The target was a bacterial BrnT family toxin.

Target sequence: MPDVNHILNEILFEWDSRKATTNLRKHGVRLELACEVFFDPFLYVVDEHEYVADELREKVIGLTRDWQLIFVVYVMREDRIRLVSAREATAAERMLYENQ

Starting nanobody, numbered sequentially along the chain: EVQLVESGGGLVQPGGSLRLSCAASGFTFMVYRMSWVRQAPGKGLEWVATISGLSGVTYYVDSVKGRFTISRDNAKKSLYLQMNSLRAEDTAVYYCARPNRYPRGLPDVSNYDHRGQGTLVTVSS

The predicted pose of the binder on its target:
């Protein structure tokens, strides 16, 4: 199926439904949960960027409401945030977040 | 290229008010914490206020609490500082800054890699 739309706190998020299924299977993280990290006051923006198919992929690390630390890859679209993948942060990534 | 452009400074009497603005471009503004920092003549940089990206959580140095209000408009990629009850000690060049990293809690002003050219606020009789 095509894209899923999800609104959280008046921000529109979207993702490919097949990629969300794969992400849940591979990483155990629902993309709806990953949206929550964008509202972490201490959201950490990872400065390493990469282009895939001429789109800039950006990376953030943040806490969900249930205190899970999630690494999220996303693309900024004109009026929405497109999630690409999400997973629990590694120990090294947790250190970046905690020592910021 | 990250650009930050401050405006709104000027000469004001003690007790007066000013509103500073900052126009941001070249990065995804809405996900970054943004800060105002200031530098009084002959002094180092002092952190003034920070606002988180989408959650809008604000933090202030004690000397400005109750007088200054930081805000943002993510759609316009703009950061603001409403300064009320201004005092002579608020005289400084004010900079809009994107913190690169800082210890948990207060930002370390020495680690601001991106800031604008500043806008001068003079509070004088």
């Amino acid at each position: 199926m095509p894209d899923v739309n999800h609104i959280l706190n008046e921000i529109l998020f979207e993702w490919d439904s097949r990629k969300a299924t794969t992400n849940l299977r591979k990483h155990g993280v629902r993309l709806e949960l990953a949206c929550e990290v964008f509202f972490d006051p201490f959201l950490y923006v990872v400065d390493e960027h990469e282009y895939v198919a001429d789109e800039l992929r950006e990376k953030v690390i943040g806490l969900t409401r249930d205190w899970q630390l999630i690494f999220v890859v996303y693309v900024m679209r004109e009026d929405r945030i497109r999630l690409v993948s999400a997973r629990e942060a590694t120990a090294a990534e947790r250190m970046l977040y905690e020592n910021q | 290229e990250v650009q930050l452009v401050e405006s709104g400074g000027g000469l004001v009497q003690p007790g007066g008010s000013l509103r500073l603005s900052c126009a941001a471009s070249g990065f995804t503004f809405m996900v970054y914490r943004m800060s105002w920092v200031r530098q009084a003549p002959g002094k180092g940089l002092e952190w003034v206020a920070t606002i988180s990206g989408l959650s809008g959580v604000t933090y202030y140095v004690d000397s400005v609490k109750g007088r200054f209000t930081i805000s943002r408009d993510n759609a316009k990629k703009s950061l603001y500082l409403q300064m009320n009850s201004l005092r002579a000690e608020d005289t400084a060049v004010y900079y809009c800054a994107r913190p690169n990293r800082y210890p948990r809690g207060l930002p370390d002003v020495s680690n601001y890699d991106h800031r604008g050219q500043g806008t001068l606020v003079t509070v004088s009789s």

All structures and effects on binding described here were predicted by computation rather than measured.

The first mutant changed binder arginine 33 to tryptophan in CDR1 and arginine 104 to glutamate in CDR3. Both arginines had hydrogen-bonded to target Gln100, the second backbone to backbone. The pair was predicted to diminish binding sharply relative to the parent, here the starting nanobody. No reliable binding geometry emerged, so the effects of added bulk and reversed charge could not be separated.

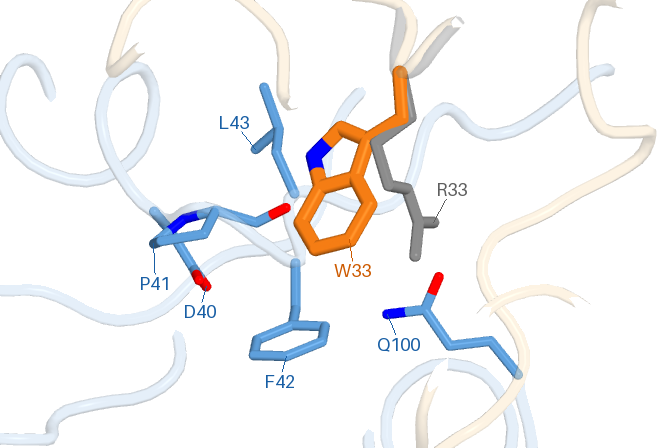
Arginine 33 (gray) to tryptophan (orange), overlaid on the parent's pose, with target Pro41, Phe42, Leu43 and Gln100 in blue. Only one of the repeated predictions is pictured each time, with dashes for its possible hydrogen bonds; some don't hold up in repeat predictions, and the text doesn't count them.

Next, methionine 30 to tryptophan was paired with tyrosine 59 to valine in CDR2. The methionine had rested against target Met76, while the tyrosine grazed Pro41 and Phe42. Predicted binding was greatly diminished. Trp30 reached target Phe38, Tyr74, Met76 and Ile81, whereas Val59 had no stable partner. The indole may have crowded the site, or the tyrosine ring may have been missed.

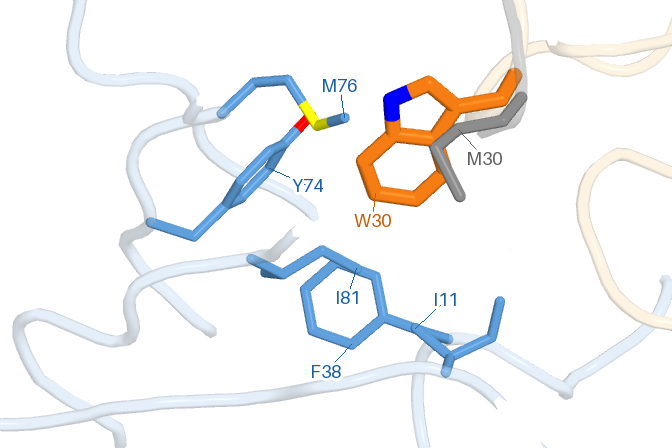
Methionine 30 to tryptophan among target Phe38, Tyr74, Met76 and Ile81.

Another mutant combined methionine 30 to phenylalanine, tyrosine 32 to isoleucine, serine 55 to phenylalanine and arginine 104 to tyrosine. The original residues had contacted target Met76, Val45, Phe39 and Gln100, respectively. Together the substitutions were expected to diminish binding severely. The nanobody could not be placed with confidence, leaving the cause unresolved.

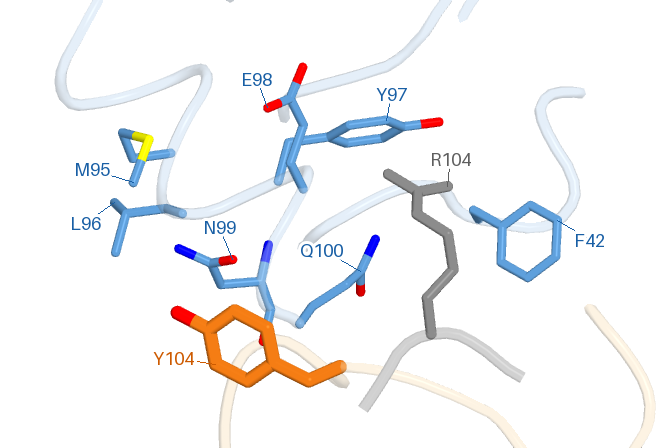
Arginine 104 to tyrosine, overlaid on the parent's pose near target Phe42 and Met95 through Gln100.

Valine 31 to threonine and arginine 104 to leucine altered a contact with target Phe38 and the residue bonded to the backbone of Gln100. Modelled binding diminished markedly. Thr31 kept Phe38 and hydrogen-bonded to target Tyr74, while Leu104 made only glancing contact and binder Gly105 took over the backbone bond. Extra contacts through binder Met30 and Arg101 did not compensate, perhaps because burying a hydroxyl or losing the arginine was costly.

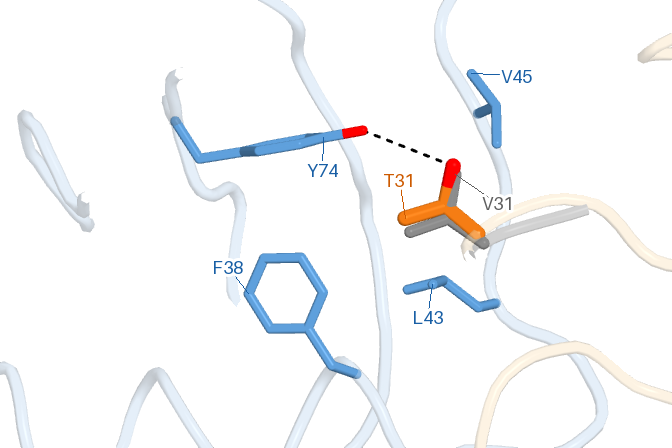
Valine 31 to threonine beside target Phe38 and Tyr74.

Threonine 28 to serine, made alone, trimmed a CDR1 residue that hydrogen-bonded to target Glu58 and lay against Met76. It was predicted to boost binding, and this mutant became the parent. Ser28 retained both interactions, and binder Val31 now also reached target Tyr74. Removing the methyl group while keeping the hydroxyl may have let the loop settle against the target's strands.

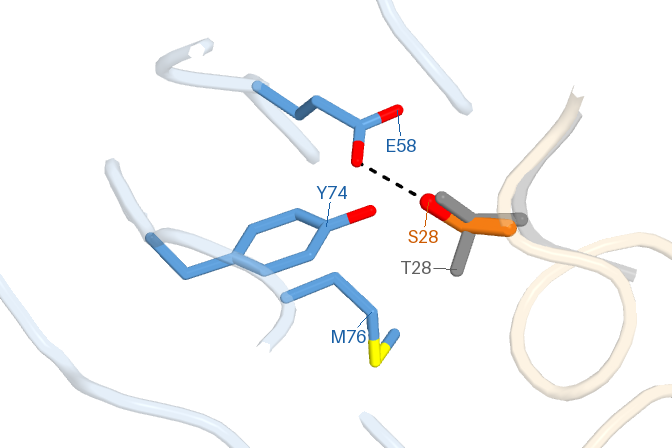
Threonine 28 to serine with target Glu58, Tyr74 and Met76.

Valine 31 to isoleucine was then combined with arginine 33 to alanine. The valine had touched target Phe38 and Tyr74, and the arginine had bonded to Gln100 and the Leu43 backbone. Computed binding was boosted, and both substitutions were carried forward. Ile31 added target Met76, while Ala33 made no lasting contact; binder Ser55 and Tyr102 gained packing against target Pro41 and Phe42, respectively. Fuller hydrophobic packing, removal of a bulky charge, or both could have been responsible.

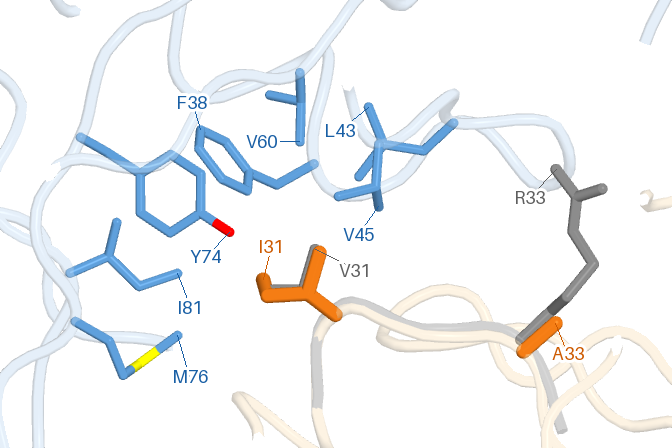
Valine 31 to isoleucine and arginine 33 to alanine, with target Phe38, Leu43, Tyr74 and Met76.

Tyrosine 32 to leucine replaced the ring that leaned on target Val45. This single substitution was predicted to diminish binding greatly. Leu32 still met Val45, and contacts were even gained elsewhere, so the contacts did not explain the loss.

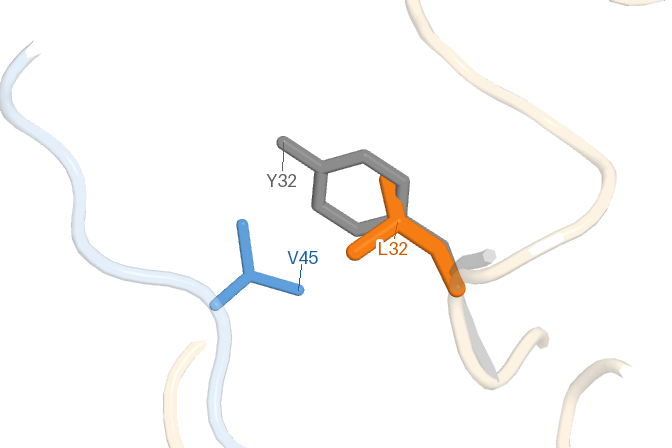
Tyrosine 32 to leucine next to target Val45.

Tyrosine 32 to histidine came with serine 55 to lysine, affecting contacts with target Val45 and with Phe39 and Pro41, respectively. Predicted binding again diminished steeply. Both new residues kept the same partners. Histidine may have been a poor substitute for the larger ring, or lysine may have brought charge too near a nonpolar patch.

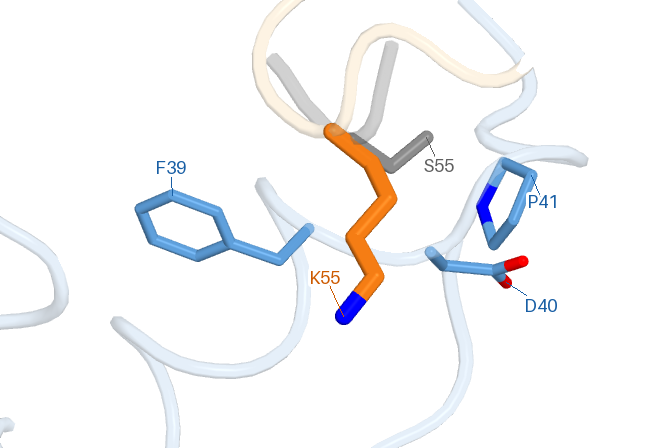
Serine 55 to lysine beside target Phe39, Asp40 and Pro41.

The following mutant carried serine 28 to threonine, arginine 101 to asparagine, proline 103 to alanine and asparagine 111 to isoleucine. The serine had engaged target Glu58 and Met76, the proline had brushed Phe42, and the others lacked stable contacts. The set was predicted to diminish binding. Asn101 met target Tyr44 and bonded to the Val45 backbone, but Ala103 and Ile111 offered little or no contact, and binder Ile31 lost target Met76. Restoring the threonine plausibly undid the earlier gain.

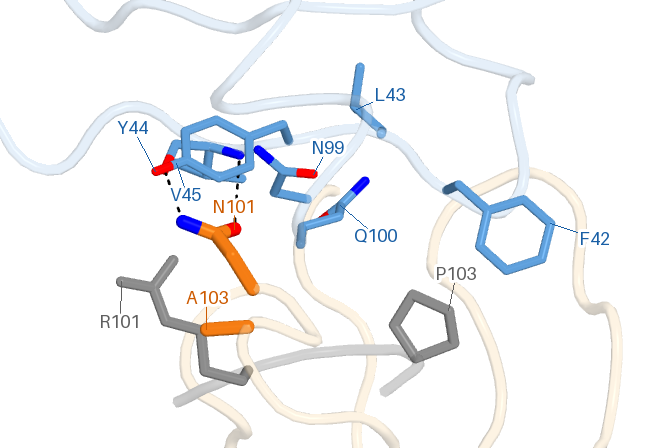
Arginine 101 to asparagine and proline 103 to alanine, with target Phe42, Tyr44, Val45 and Gln100.

Arginine 101 to asparagine and glycine 105 to phenylalanine changed CDR3 residues with no persistent hold on the target. Modelled binding was essentially unchanged, and the parent was retained. Phe105 lay against target Gln100, which Asn101 only skimmed. Contact with this terminal residue seemed to be worth little.

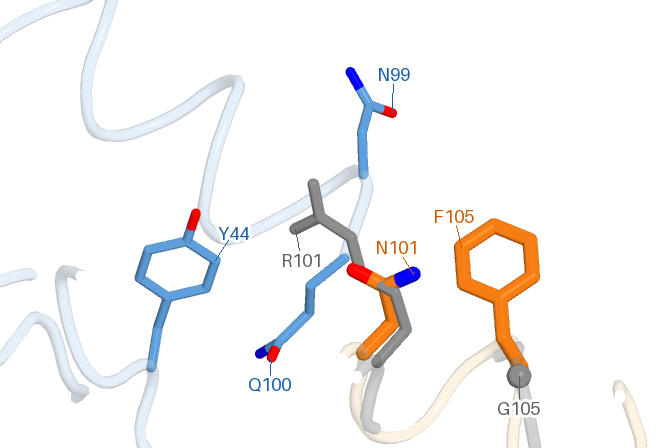
Arginine 101 to asparagine and glycine 105 to phenylalanine near target Tyr44, Asn99 and Gln100.

Serine 28 to aspartate replaced the hydrogen-bond partner of target Glu58, and proline 103 to methionine replaced a light contact with Phe42. The prediction was for strongly diminished binding. Although Asp28 bonded to target Tyr74, its negative charge sat close to that of Glu58, making repulsion a likely contributor. Met103 hardly reached the target, and binder Ile31 and Ser55 each lost some packing.

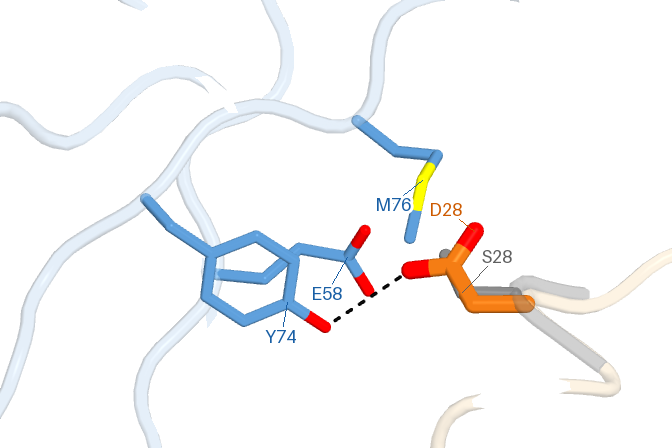
Serine 28 to aspartate with target Glu58, Tyr74 and Met76.

Isoleucine 31 to leucine reshaped the side chain lying among target Phe38, Tyr74 and Met76. Binding was predicted to diminish. Leu31 kept these neighbours, but binder Ser28 lost its contact with Met76, suggesting that the different branching had nudged the loop.

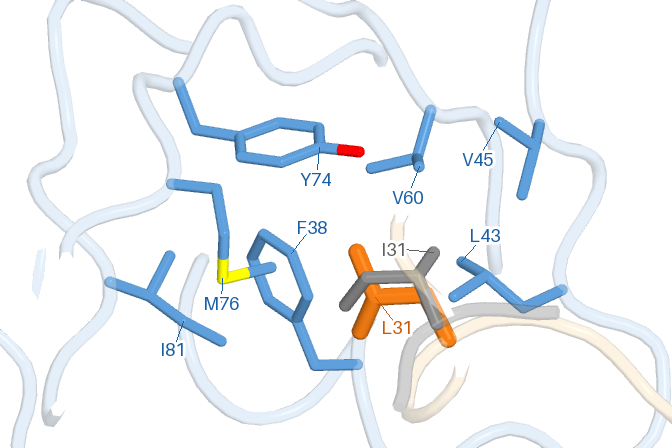
Isoleucine 31 to leucine among target Phe38, Tyr74 and Met76.

A further mutant joined tyrosine 59 to phenylalanine with arginine 101 to asparagine, tyrosine 102 to glycine and glycine 105 to phenylalanine. Binder Tyr59 had grazed target Pro41 and Phe42, while Tyr102 had pressed against both and bonded to the Pro41 backbone; the others had no regular partners. The combination was predicted to boost binding and became the parent. Asn101 now lay against target Tyr44 and hydrogen-bonded to Asp47 and, through both main chain and side chain, to the Val45 backbone. Phe59 met target Phe42, and Phe105 met Asn99. Since the substitutions at 101 and 105 had been neutral as a pair, Gly102 or Phe59 was apparently needed. Glycine, which itself scarcely touched the target, may have freed CDR3 to align with the target strand.

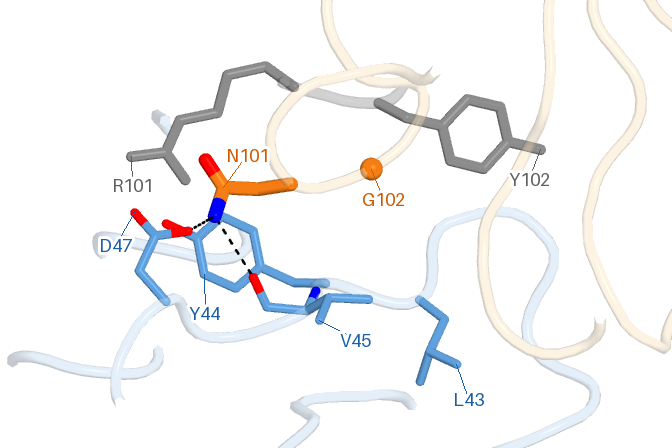
Arginine 101 to asparagine and tyrosine 102 to glycine, with the earlier binder overlaid on the new pose beside target Tyr44, Val45 and Asp47.

Methionine 30 to aspartate, tyrosine 32 to histidine, glycine 102 to phenylalanine and phenylalanine 105 to methionine were introduced together. The old residues had touched target Met76, Val45, Leu43 (faintly) and Asn99, respectively. Expected binding was greatly diminished. His32 kept Val45 and Phe102 found target Phe42, but Asp30 nearly lost Met76 and Met105 disengaged. Binder Asn101 also lost its main-chain pairing with target Val45 and its bond to Asp47, so both loops probably suffered.

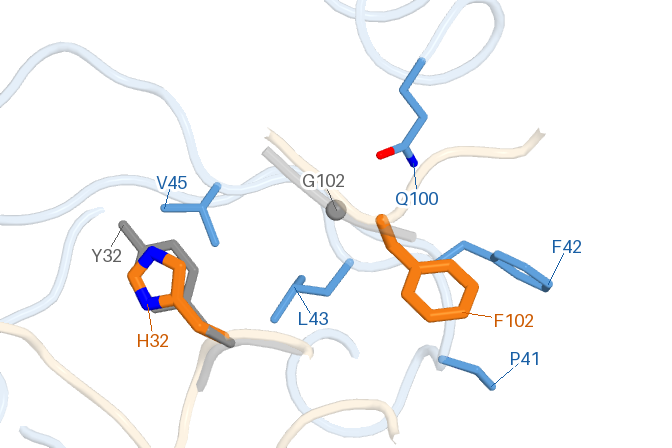
Glycine 102 to phenylalanine and tyrosine 32 to histidine, with target Phe42, Val45 and Gln100.

Isoleucine 31 to methionine put an unbranched chain at the position contacting target Phe38, Tyr74 and Met76. This diminished predicted binding. Met31 exchanged Met76 for target Ile81, and binder Ser28 also lost Met76. As with leucine, hydrophobicity without isoleucine's shape appeared insufficient.

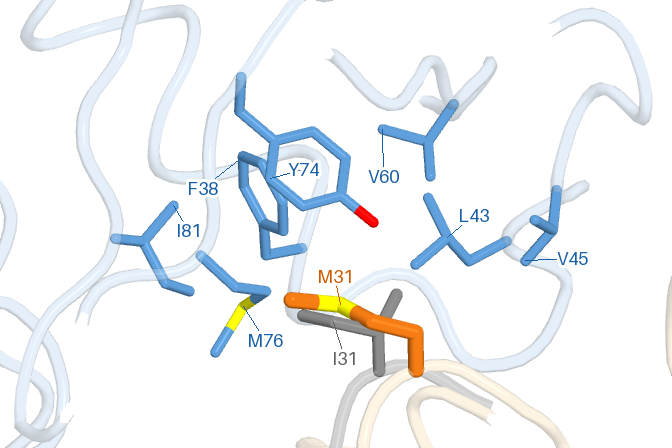
Isoleucine 31 to methionine among target Phe38, Tyr74, Met76 and Ile81.

Serine 52 to valine, leucine 54 to asparagine and phenylalanine 59 to tyrosine in CDR2 accompanied asparagine 101 to lysine. On the target, the serine had touched Pro41; the leucine Ile11, Phe38 and Phe39; the phenylalanine Phe42; and the asparagine Tyr44, Val45 and Asp47. Binding was predicted to diminish drastically, and no dependable pose was obtained. A polar amide facing a hydrophobic patch and the loss of Asn101 were both plausible causes.

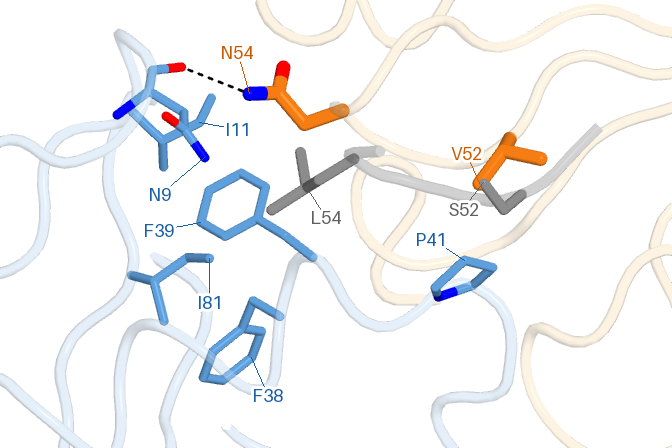
Leucine 54 to asparagine and serine 52 to valine near target Ile11, Phe38, Phe39 and Pro41.

Serine 28 to methionine was tested with asparagine 101 to isoleucine, proline 103 to isoleucine and arginine 104 to phenylalanine. The proline had rested on target Phe42. The serine had hydrogen-bonded to target Glu58, the asparagine to Val45 and Asp47, and the arginine to the backbone of Tyr97 and Glu98. Computed binding diminished heavily. Met28, Ile103 and Phe104 all packed against the target, but Ile101 barely reached it and those hydrogen bonds were gone. Nonpolar contact apparently could not replace them.

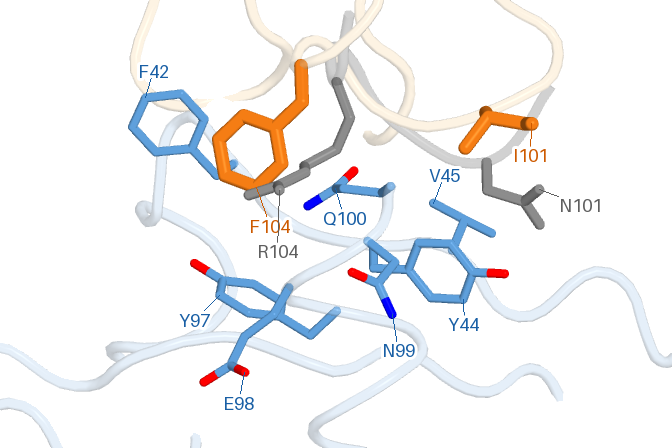
Arginine 104 to phenylalanine and asparagine 101 to isoleucine, with target Phe42, Val45, Glu98 and Gln100.

Glycine 102 to isoleucine and proline 103 to tyrosine enlarged residues that had skimmed target Leu43 and rested on Phe42, respectively. The pair was expected to diminish binding. Ile102 touched target Gln100, Tyr103 found no stable partner, and Phe105 left target Asn99. Binder Asn101 lost the same bonds as in the Phe102 mutant, consistent with bulk at 102 disturbing the loop, although neither mutant isolated that effect.

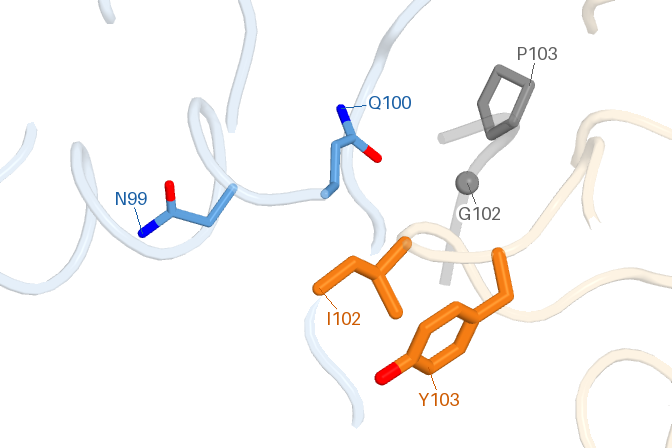
Proline 103 to tyrosine and glycine 102 to isoleucine, with the parent overlaid on the new pose near target Asn99 and Gln100.

Proline 103 to isoleucine and phenylalanine 105 to glycine replaced the residues contacting target Phe42 and Asn99. Predicted binding stayed about level, and the parent was kept. Ile103 preserved the Phe42 contact, and both new residues bonded through their backbones to target Gln100. These and other gains may have offset the packing lost at binder positions 59 and 105.

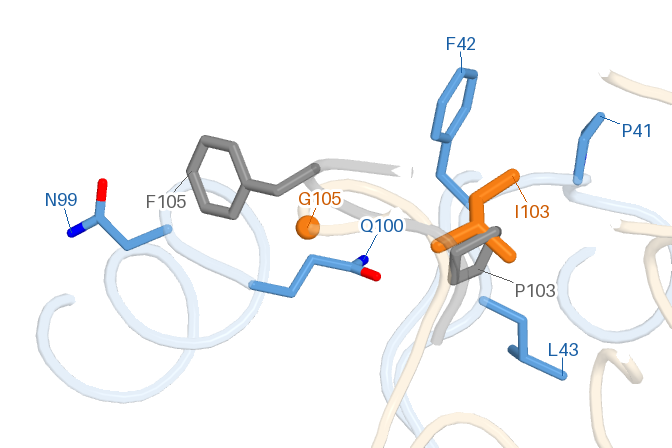
Proline 103 to isoleucine and phenylalanine 105 to glycine, with target Phe42, Asn99 and Gln100.

The best design overall therefore carried Ser28, Ile31, Ala33, Phe59, Asn101, Gly102 and Phe105. Together these substitutions were predicted to boost binding greatly over the starting nanobody, with a confidently modelled interface.

Final sequence: EVQLVESGGGLVQPGGSLRLSCAASGFSFMIYAMSWVRQAPGKGLEWVATISGLSGVTFYVDSVKGRFTISRDNAKKSLYLQMNSLRAEDTAVYYCARPNNGPRFLPDVSNYDHRGQGTLVTVSS

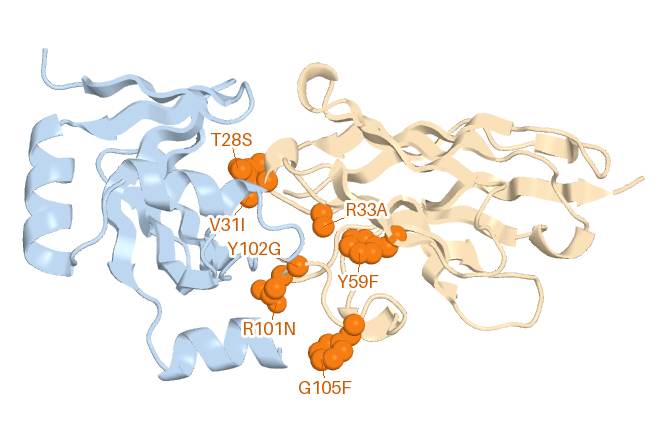
The final complex, with the target pale blue, the binder pale orange and side chains that differ from the start as orange spheres.

Against this target, the predictions favored closely fitted hydrophobic packing bordered by specific hydrogen bonds. In CDR1, they preferred a small hydroxyl at 28 facing target Glu58, isoleucine at 31 against target Phe38, Tyr74 and Met76, and tyrosine at 32 over target Val45. Single substitutions supported each of these preferences.

The remaining preferences rested on combined substitutions and were less certain. Binder Met30 covered target Met76, with a small alanine nearby at 33. In CDR2, Leu54 occupied the patch formed by target Ile11, Phe38 and Phe39, while the compact Ser52, Ser55 and Val57 and the aromatic Phe59 lined target Phe39, Pro41 and Phe42. In CDR3, the favored arrangement had Asn101 bonding to target Val45 and Asp47, a flexible glycine beside it, and Arg104 bonding to the backbone of target Tyr97 and Glu98. Positions 103 and 105 tolerated some change.

The predictions argued against a negative charge near target Glu58, leucine or methionine at 31, and replacement of Tyr32. More tentatively, they disfavored aromatic or acidic residues at 30, a polar residue at 54, large side chains at 55 or 102, and the loss of Arg104. Additional contacts alone were no assurance of stronger predicted binding.